# Changing a nanobody against an Alkalimarinus STAS domain protein

An arginine projects from a helix of the target, a STAS domain-containing protein from Alkalimarinus, where basic side chains border a leucine-rich patch.

Target: MLQFSKSDINNTPEATALAADVTVQNADTLLLTGDVTAQNVVALRAKGEAMIQSLHSKSVINLSGLCSANTITLSLLLSWLRFAKRSNVSLTISQPPNTLFDMARVSGLELVLPFESVGR

Starting nanobody: QVQLQESGGGSVQAGGSLTLSCAASGYTDGDSFIGWFRQAPGKENEGVAAIWSDDGETTYADSVKGRFTISRDNAKDTVYLRMNSLKPEDTAIYYCASIVLPNEVVQLNFYWGQGTQVTVSS

The two are predicted to dock like this:
Amino acid sequence: MLQFSKSDINNTPEATALAADVTVQNADTLLLTGDVTAQNVVALRAKGEAMIQSLHSKSVINLSGLCSANTITLSLLLSWLRFAKRSNVSLTISQPPNTLFDMARVSGLELVLPFESVGR
Amino acid sequence: QVQLQESGGGSVQAGGSLTLSCAASGYTDGDSFIGWFRQAPGKENEGVAAIWSDDGETTYADSVKGRFTISRDNAKDTVYLRMNSLKPEDTAIYYCASIVLPNEVVQLNFYWGQGTQVTVSS
């Protein structure tokens, strides 16, 4: 059963769909979940950057819980990859939603977004 | 406002070499990369090689690794694609593109050139 706080935004159930987050697993994985939007992307970027500084030198962004497929999400991923490079952390991307992967490909970003080669 | 102009395309025999140039003007602030893309008849657009403007890091498609080299001159006005050991499957229109990520806004701006034809005869 989903639990909503009294501060649920404007009495709408959208809070669960907008609850994007980034977390660290085993010091080698950034797990990005939920729906990345213009309203949350700046906070997500900052949170992920702080985590990247403590990751293993070879780490992964796991997208298995990601719900969004938009250019803001692609921009977030690129921003983290460039920050990681400056922090001497090599990131790859695992389990992208098919729609996000297809968007990256047609936008020409497949070349610079290091998706893992395992099937989908 | 970014303008890109490709040059250096042409016809060569298999095993030959060509160097493409991409002249860029009107560039602004922010992180960016310049890349080469190609489209063969009846096929989807494919990224070939890219170079980041901040640190010069390069990336290549698996199909061209070891054969193609992307580089940038000291002034950062021109990006080159040196193509060696060309194969018939490299035949395509080659496009230069610039992708810009502005510092203050997390959005992408895409700029494309008009393309230059490369034809490799077997």

That arginine is R82. At the start, the binder's CDR2 faced it and neighbouring K85, while CDR3 lay along target S75, L78, S79 and L109. All structures and outcomes here were computed, not measured. Each design was built on the best one so far, called the reference, and compared with it.

## D55G

Due to D55G, the predicted interaction was undermined. Binder D55 had formed salt bridges with target R82 and K85, whereas glycine made no lasting contact. Losing that charge pairing was the likely cost.

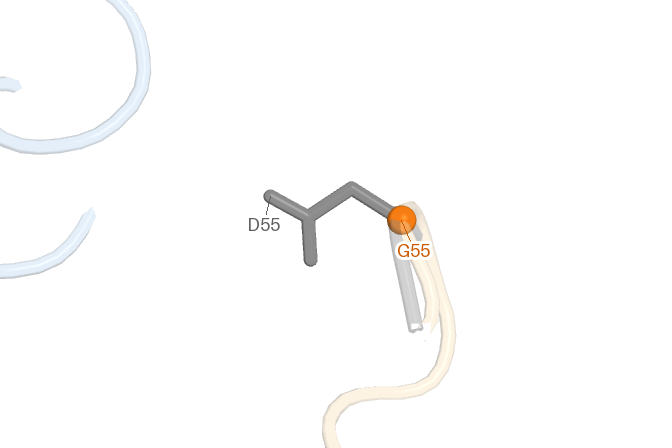
D55G, with the old binder laid onto the new pose, old side chain in gray and new residue in orange; target residues, blue in other close-ups, are too distant to appear. Here and below, any dashes link polar atoms that lie close in one sampled model; the text counts only contacts that most of the models share.

## D55W and L101T

Carrying D55W and L101T, the nanobody was predicted to be a weaker binder than the reference. Tryptophan rested against target R82 and K85 but could not pair with their charges, and binder E57 lost its bridge to R82. The shorter T101 touched target L78 instead of S79. Either change could have been responsible.

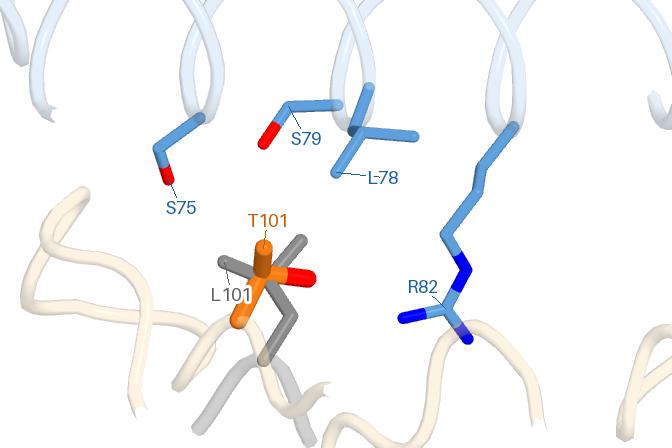
L101T beside target S75, L78, S79 and R82.

## V106N and F110Y

Upon changing V106N and F110Y, the complex was predicted to form more readily. Binder V106 had only grazed the target. Asparagine sat against target V41 and hydrogen-bonded to R45 and S79, with a backbone hydrogen bond to S75. Binder Y110 gave up phenylalanine's contact with target L109 but bonded to the backbone of S107. Both changes plausibly helped by satisfying polar groups, and this design became the reference.

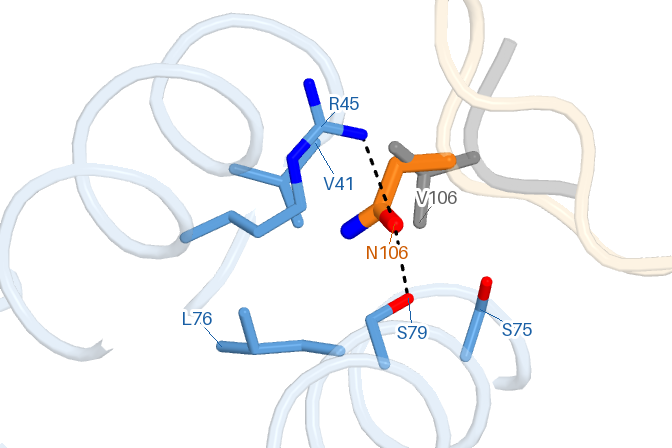
V106N among target V41, R45, S75, L76 and S79.

## D55Y and L101V

Relative to the reference, D55Y with L101V greatly weakened the modelled association. Tyrosine only leaned on target K85, and binder positions 54, 55 and 57 all lost their salt bridges to R82. V101 kept target L78 and gained a backbone hydrogen bond to R82, but left S79. Disruption of the acidic cluster seemed a likely cause, though valine may have contributed.

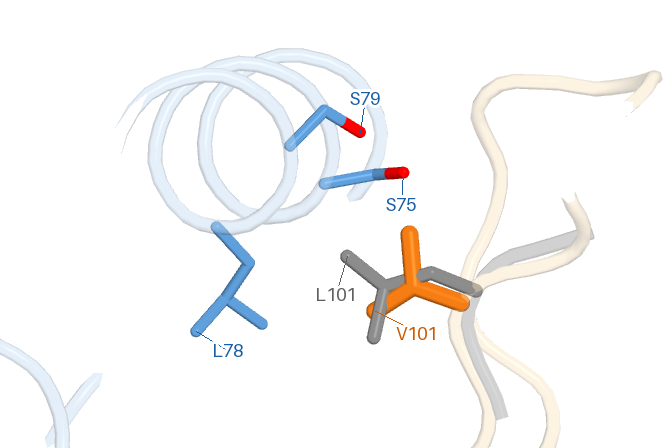
L101V with target S75, L78 and S79.

## E57I and L108A

Against the reference, E57I with L108A lost heavily on predicted binding. Isoleucine replaced salt bridges to target R82 and K85 with simple packing against K85. Alanine stayed by target S75 but was too short to reach L78 and L109 as leucine had. Binder W52 also came away from target L78 and V112, so both charge pairing and hydrophobic contact suffered.

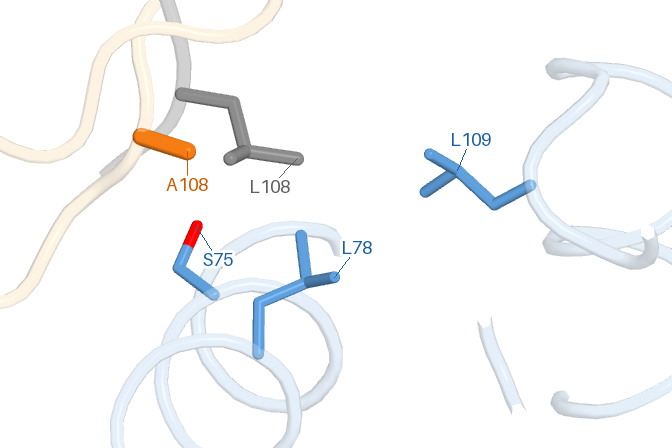
L108A near target S75, L78 and L109.

## W52D

Due to W52D, the computed interaction was undermined. The binder's tryptophan had spanned target L78, R82 and V112. Aspartate formed salt bridges with R82 and K85, but binder D55 lost its own to R82. Another acid apparently competed for the same partner while giving up useful hydrophobic cover.

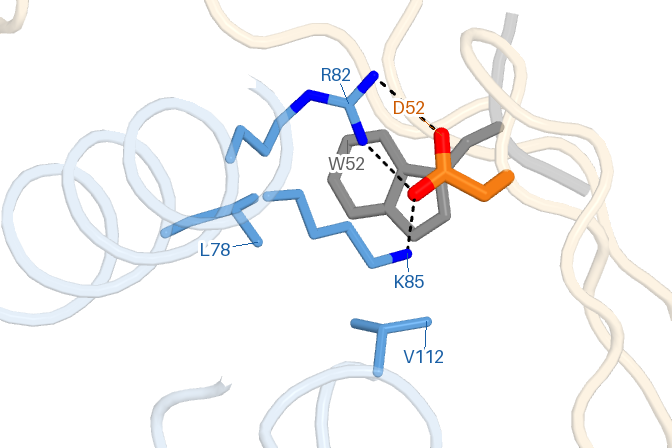
W52D with target L78, R82, K85 and V112.

## F33R and L101M

Carrying F33R and L101M, the nanobody was expected to bind far more weakly than the reference. Binder F33 had covered target L109 and V112, and L101 had met L78 and S79. The new complex could not be placed reliably, so its contacts offered no explanation. Putting a charge against a hydrophobic patch is one plausible cause.

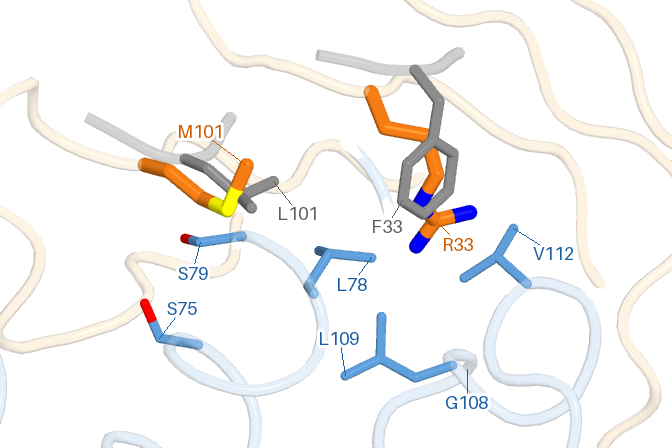
L101M and F33R with target S75, L78, S79, G108, L109 and V112.

## D55L and Y110F

Upon changing D55L and Y110F, the complex was predicted to form much less readily. Leucine merely brushed target R82 and K85, where aspartate had made salt bridges. Phenylalanine stayed against target S107 but, lacking the hydroxyl, lost the bond to its backbone. Each change removed polar pairing, and their costs could not be separated.

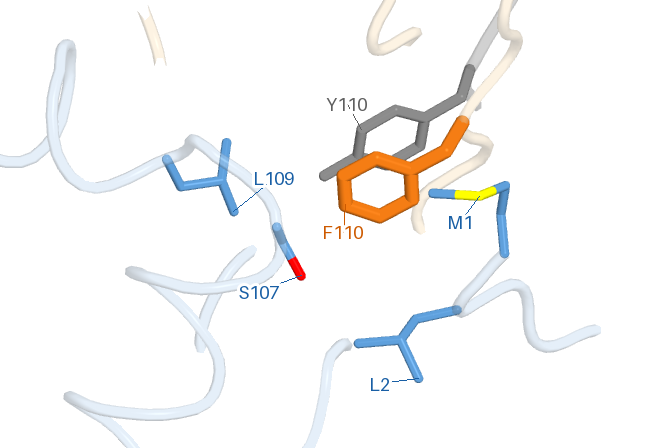
Y110F beside target M1, L2, S107 and L109.

## V105Q

Relative to the reference, V105Q weakened the predicted association. Neither valine nor glutamine at this binder position held a consistent contact with the target, so the contacts did not explain the result.

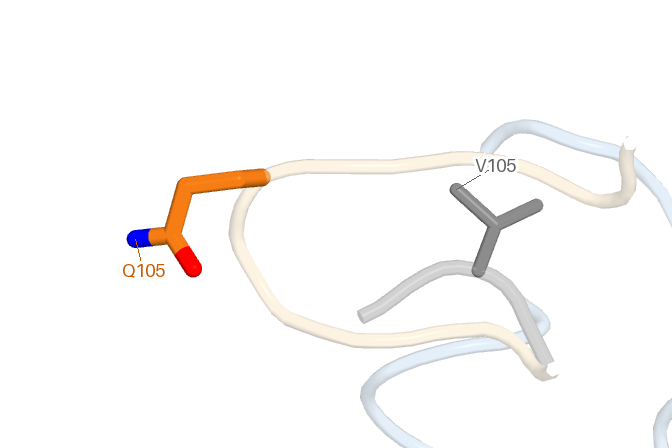
V105Q, with the old binder laid onto the new pose and no target residue near enough to draw.

## N103K and N106L

Against the reference, N103K with N106L won on predicted binding. Binder position 103 kept its backbone hydrogen bond to target R45. L106 traded asparagine's hydrogen bonds for packing across target V41, R45 and S75. Leucine may suit the valine and the arginine's aliphatic stem, but lysine's share was not isolated. Both changes entered the reference.

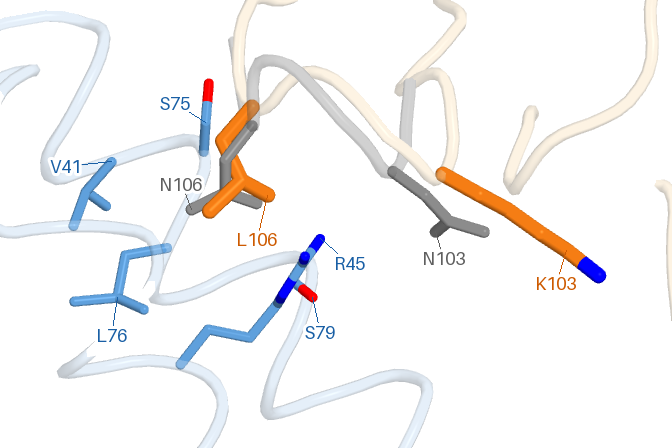
N106L and N103K with target V41, R45, S75, L76 and S79.

## D54M and D55W

Due to D54M and D55W, the modelled interaction was severely undermined. Binder D54 had paired with target R82 and R86, and D55 with R82 and K85. Methionine hardly reached R86, while tryptophan lay across these basic residues without balancing their charge. Binder F33 and W52 also lost hydrophobic contacts. Bulk seemed a poor substitute for charge here.

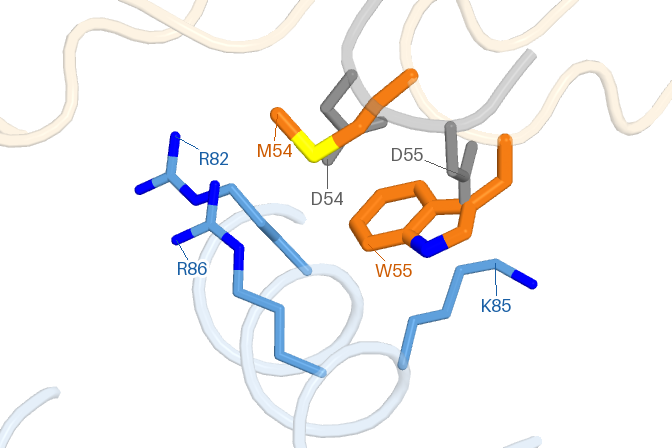
D55W and D54M facing target R82, K85 and R86.

## S53D

Carrying S53D, the nanobody was predicted to bind about as well as the reference, and the change was not kept. Neither serine nor aspartate engaged the target steadily. An extra acid in CDR2 apparently offered little without a partner.

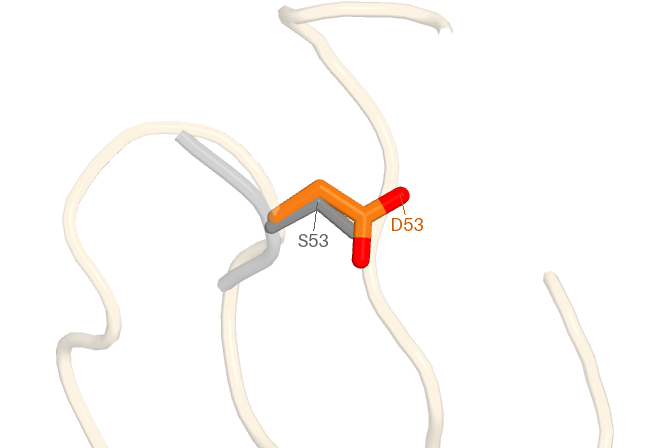
S53D, with no target residue close enough to show.

## A50P and L106E

Upon changing A50P and L106E, the complex was expected to form about as readily. Proline kept alanine's contact with target L111 and added V112. Glutamate still touched target V41, as leucine had, but formed a salt bridge with R45 and hydrogen bonds with S75 and S79. Polar bonding may have compensated for leucine's packing, or the changes may have offset each other. The reference stayed.

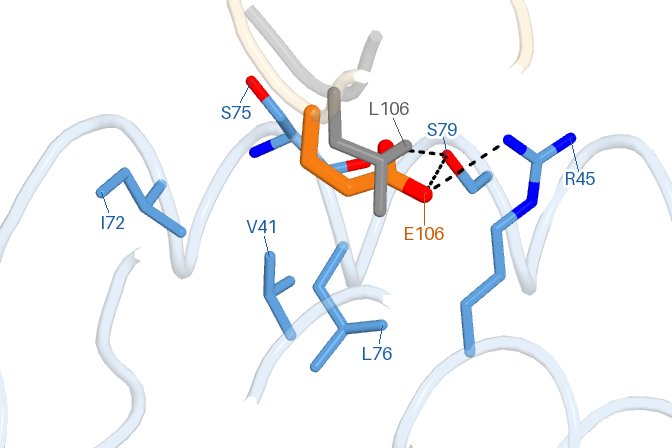
L106E among target V41, R45, I72, S75, L76 and S79.

## I99P and Y110S

Relative to the reference, I99P with Y110S sharply weakened the computed association. Proline settled against target G108 and L109, where isoleucine had only skimmed L109. Serine retained tyrosine's contacts with target S107, including the hydrogen bond. The contacts therefore explained little, though proline may have strained CDR3 or the aromatic ring may have mattered.

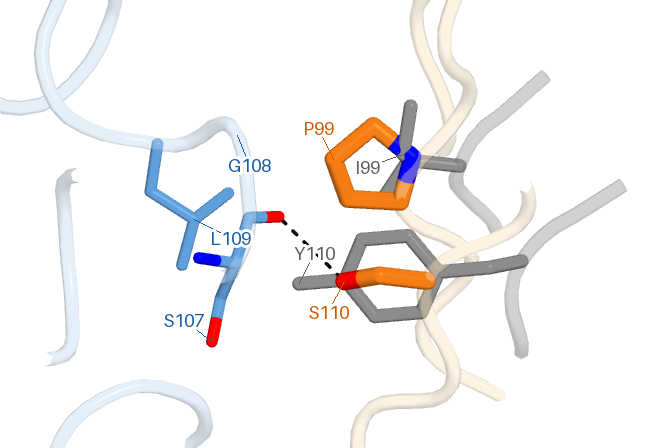
Y110S and I99P beside target S107, G108 and L109.

## D54G and L108Y

Against the reference, D54G with L108Y lost by a wide margin on predicted binding. Glycine gave up the salt bridges to target R82 and R86. Tyrosine reached target T71, L74 and S75 as well as leucine's partner, L109. That broader contact either failed to repay the missing acid or was itself a poor fit.

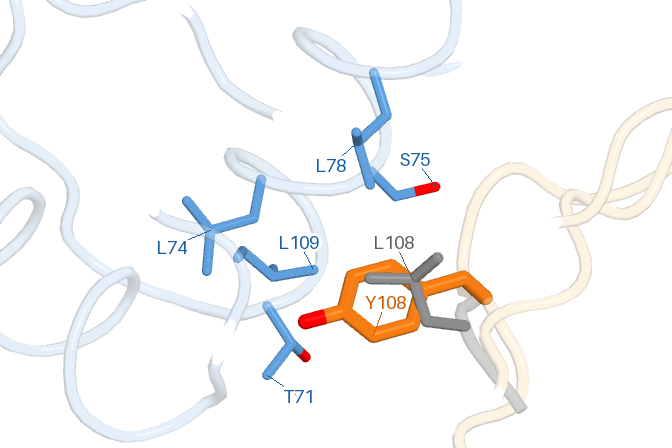
L108Y against target T71, L74, S75, L78 and L109.

## V105N

Due to V105N, the predicted interaction was reinforced. The binder's valine had made no lasting contact, and asparagine only lightly touched target V41, V42 and I72. Next door, however, binder L106 gained packing against target L76 and S79 and a backbone hydrogen bond to S75. Since glutamine had fared worse on an earlier reference, a loop shape favored by asparagine seemed a better explanation than polarity alone. The change was kept.

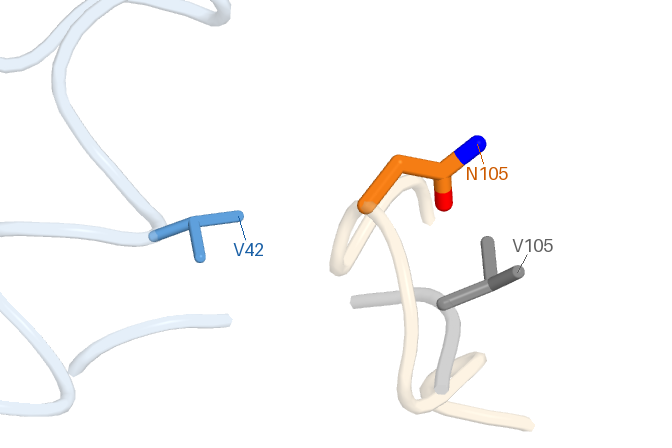
V105N near target V42.

## N103K, V105N, V106L and F110Y together

That last design was the best overall, and was predicted to bind far better than the start, with a confidently modelled interface.

Final nanobody: QVQLQESGGGSVQAGGSLTLSCAASGYTDGDSFIGWFRQAPGKENEGVAAIWSDDGETTYADSVKGRFTISRDNAKDTVYLRMNSLKPEDTAIYYCASIVLPKENLQLNYYWGQGTQVTVSS

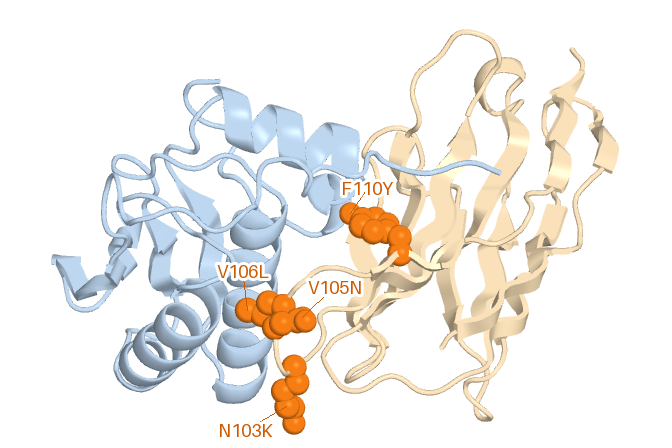
The whole final complex, with the target pale blue, the binder pale orange and side chains that differ from the start as orange spheres.

The predictions favor acids at binder positions 54, 55 and 57, facing target R82, K85 and R86. Every design that removed one fared worse, although only D55 was changed alone. Beside them, they favor aromatic W52 and F33 over target L78, L109 and V112. The binder's L101 and L108 also look worth keeping, though the evidence for these and F33 came from paired changes.

In CDR3, the predictions favor asparagine at 105 and tyrosine at 110, the latter bonding to the backbone of target S107. Binder position 106 appears to accept either leucine or a polar side chain that reaches target V41, R45 and S79. They argue against replacing the CDR2 acids with glycine or hydrophobic bulk, putting charges in place of the aromatics, or assuming that more contacts mean a better design.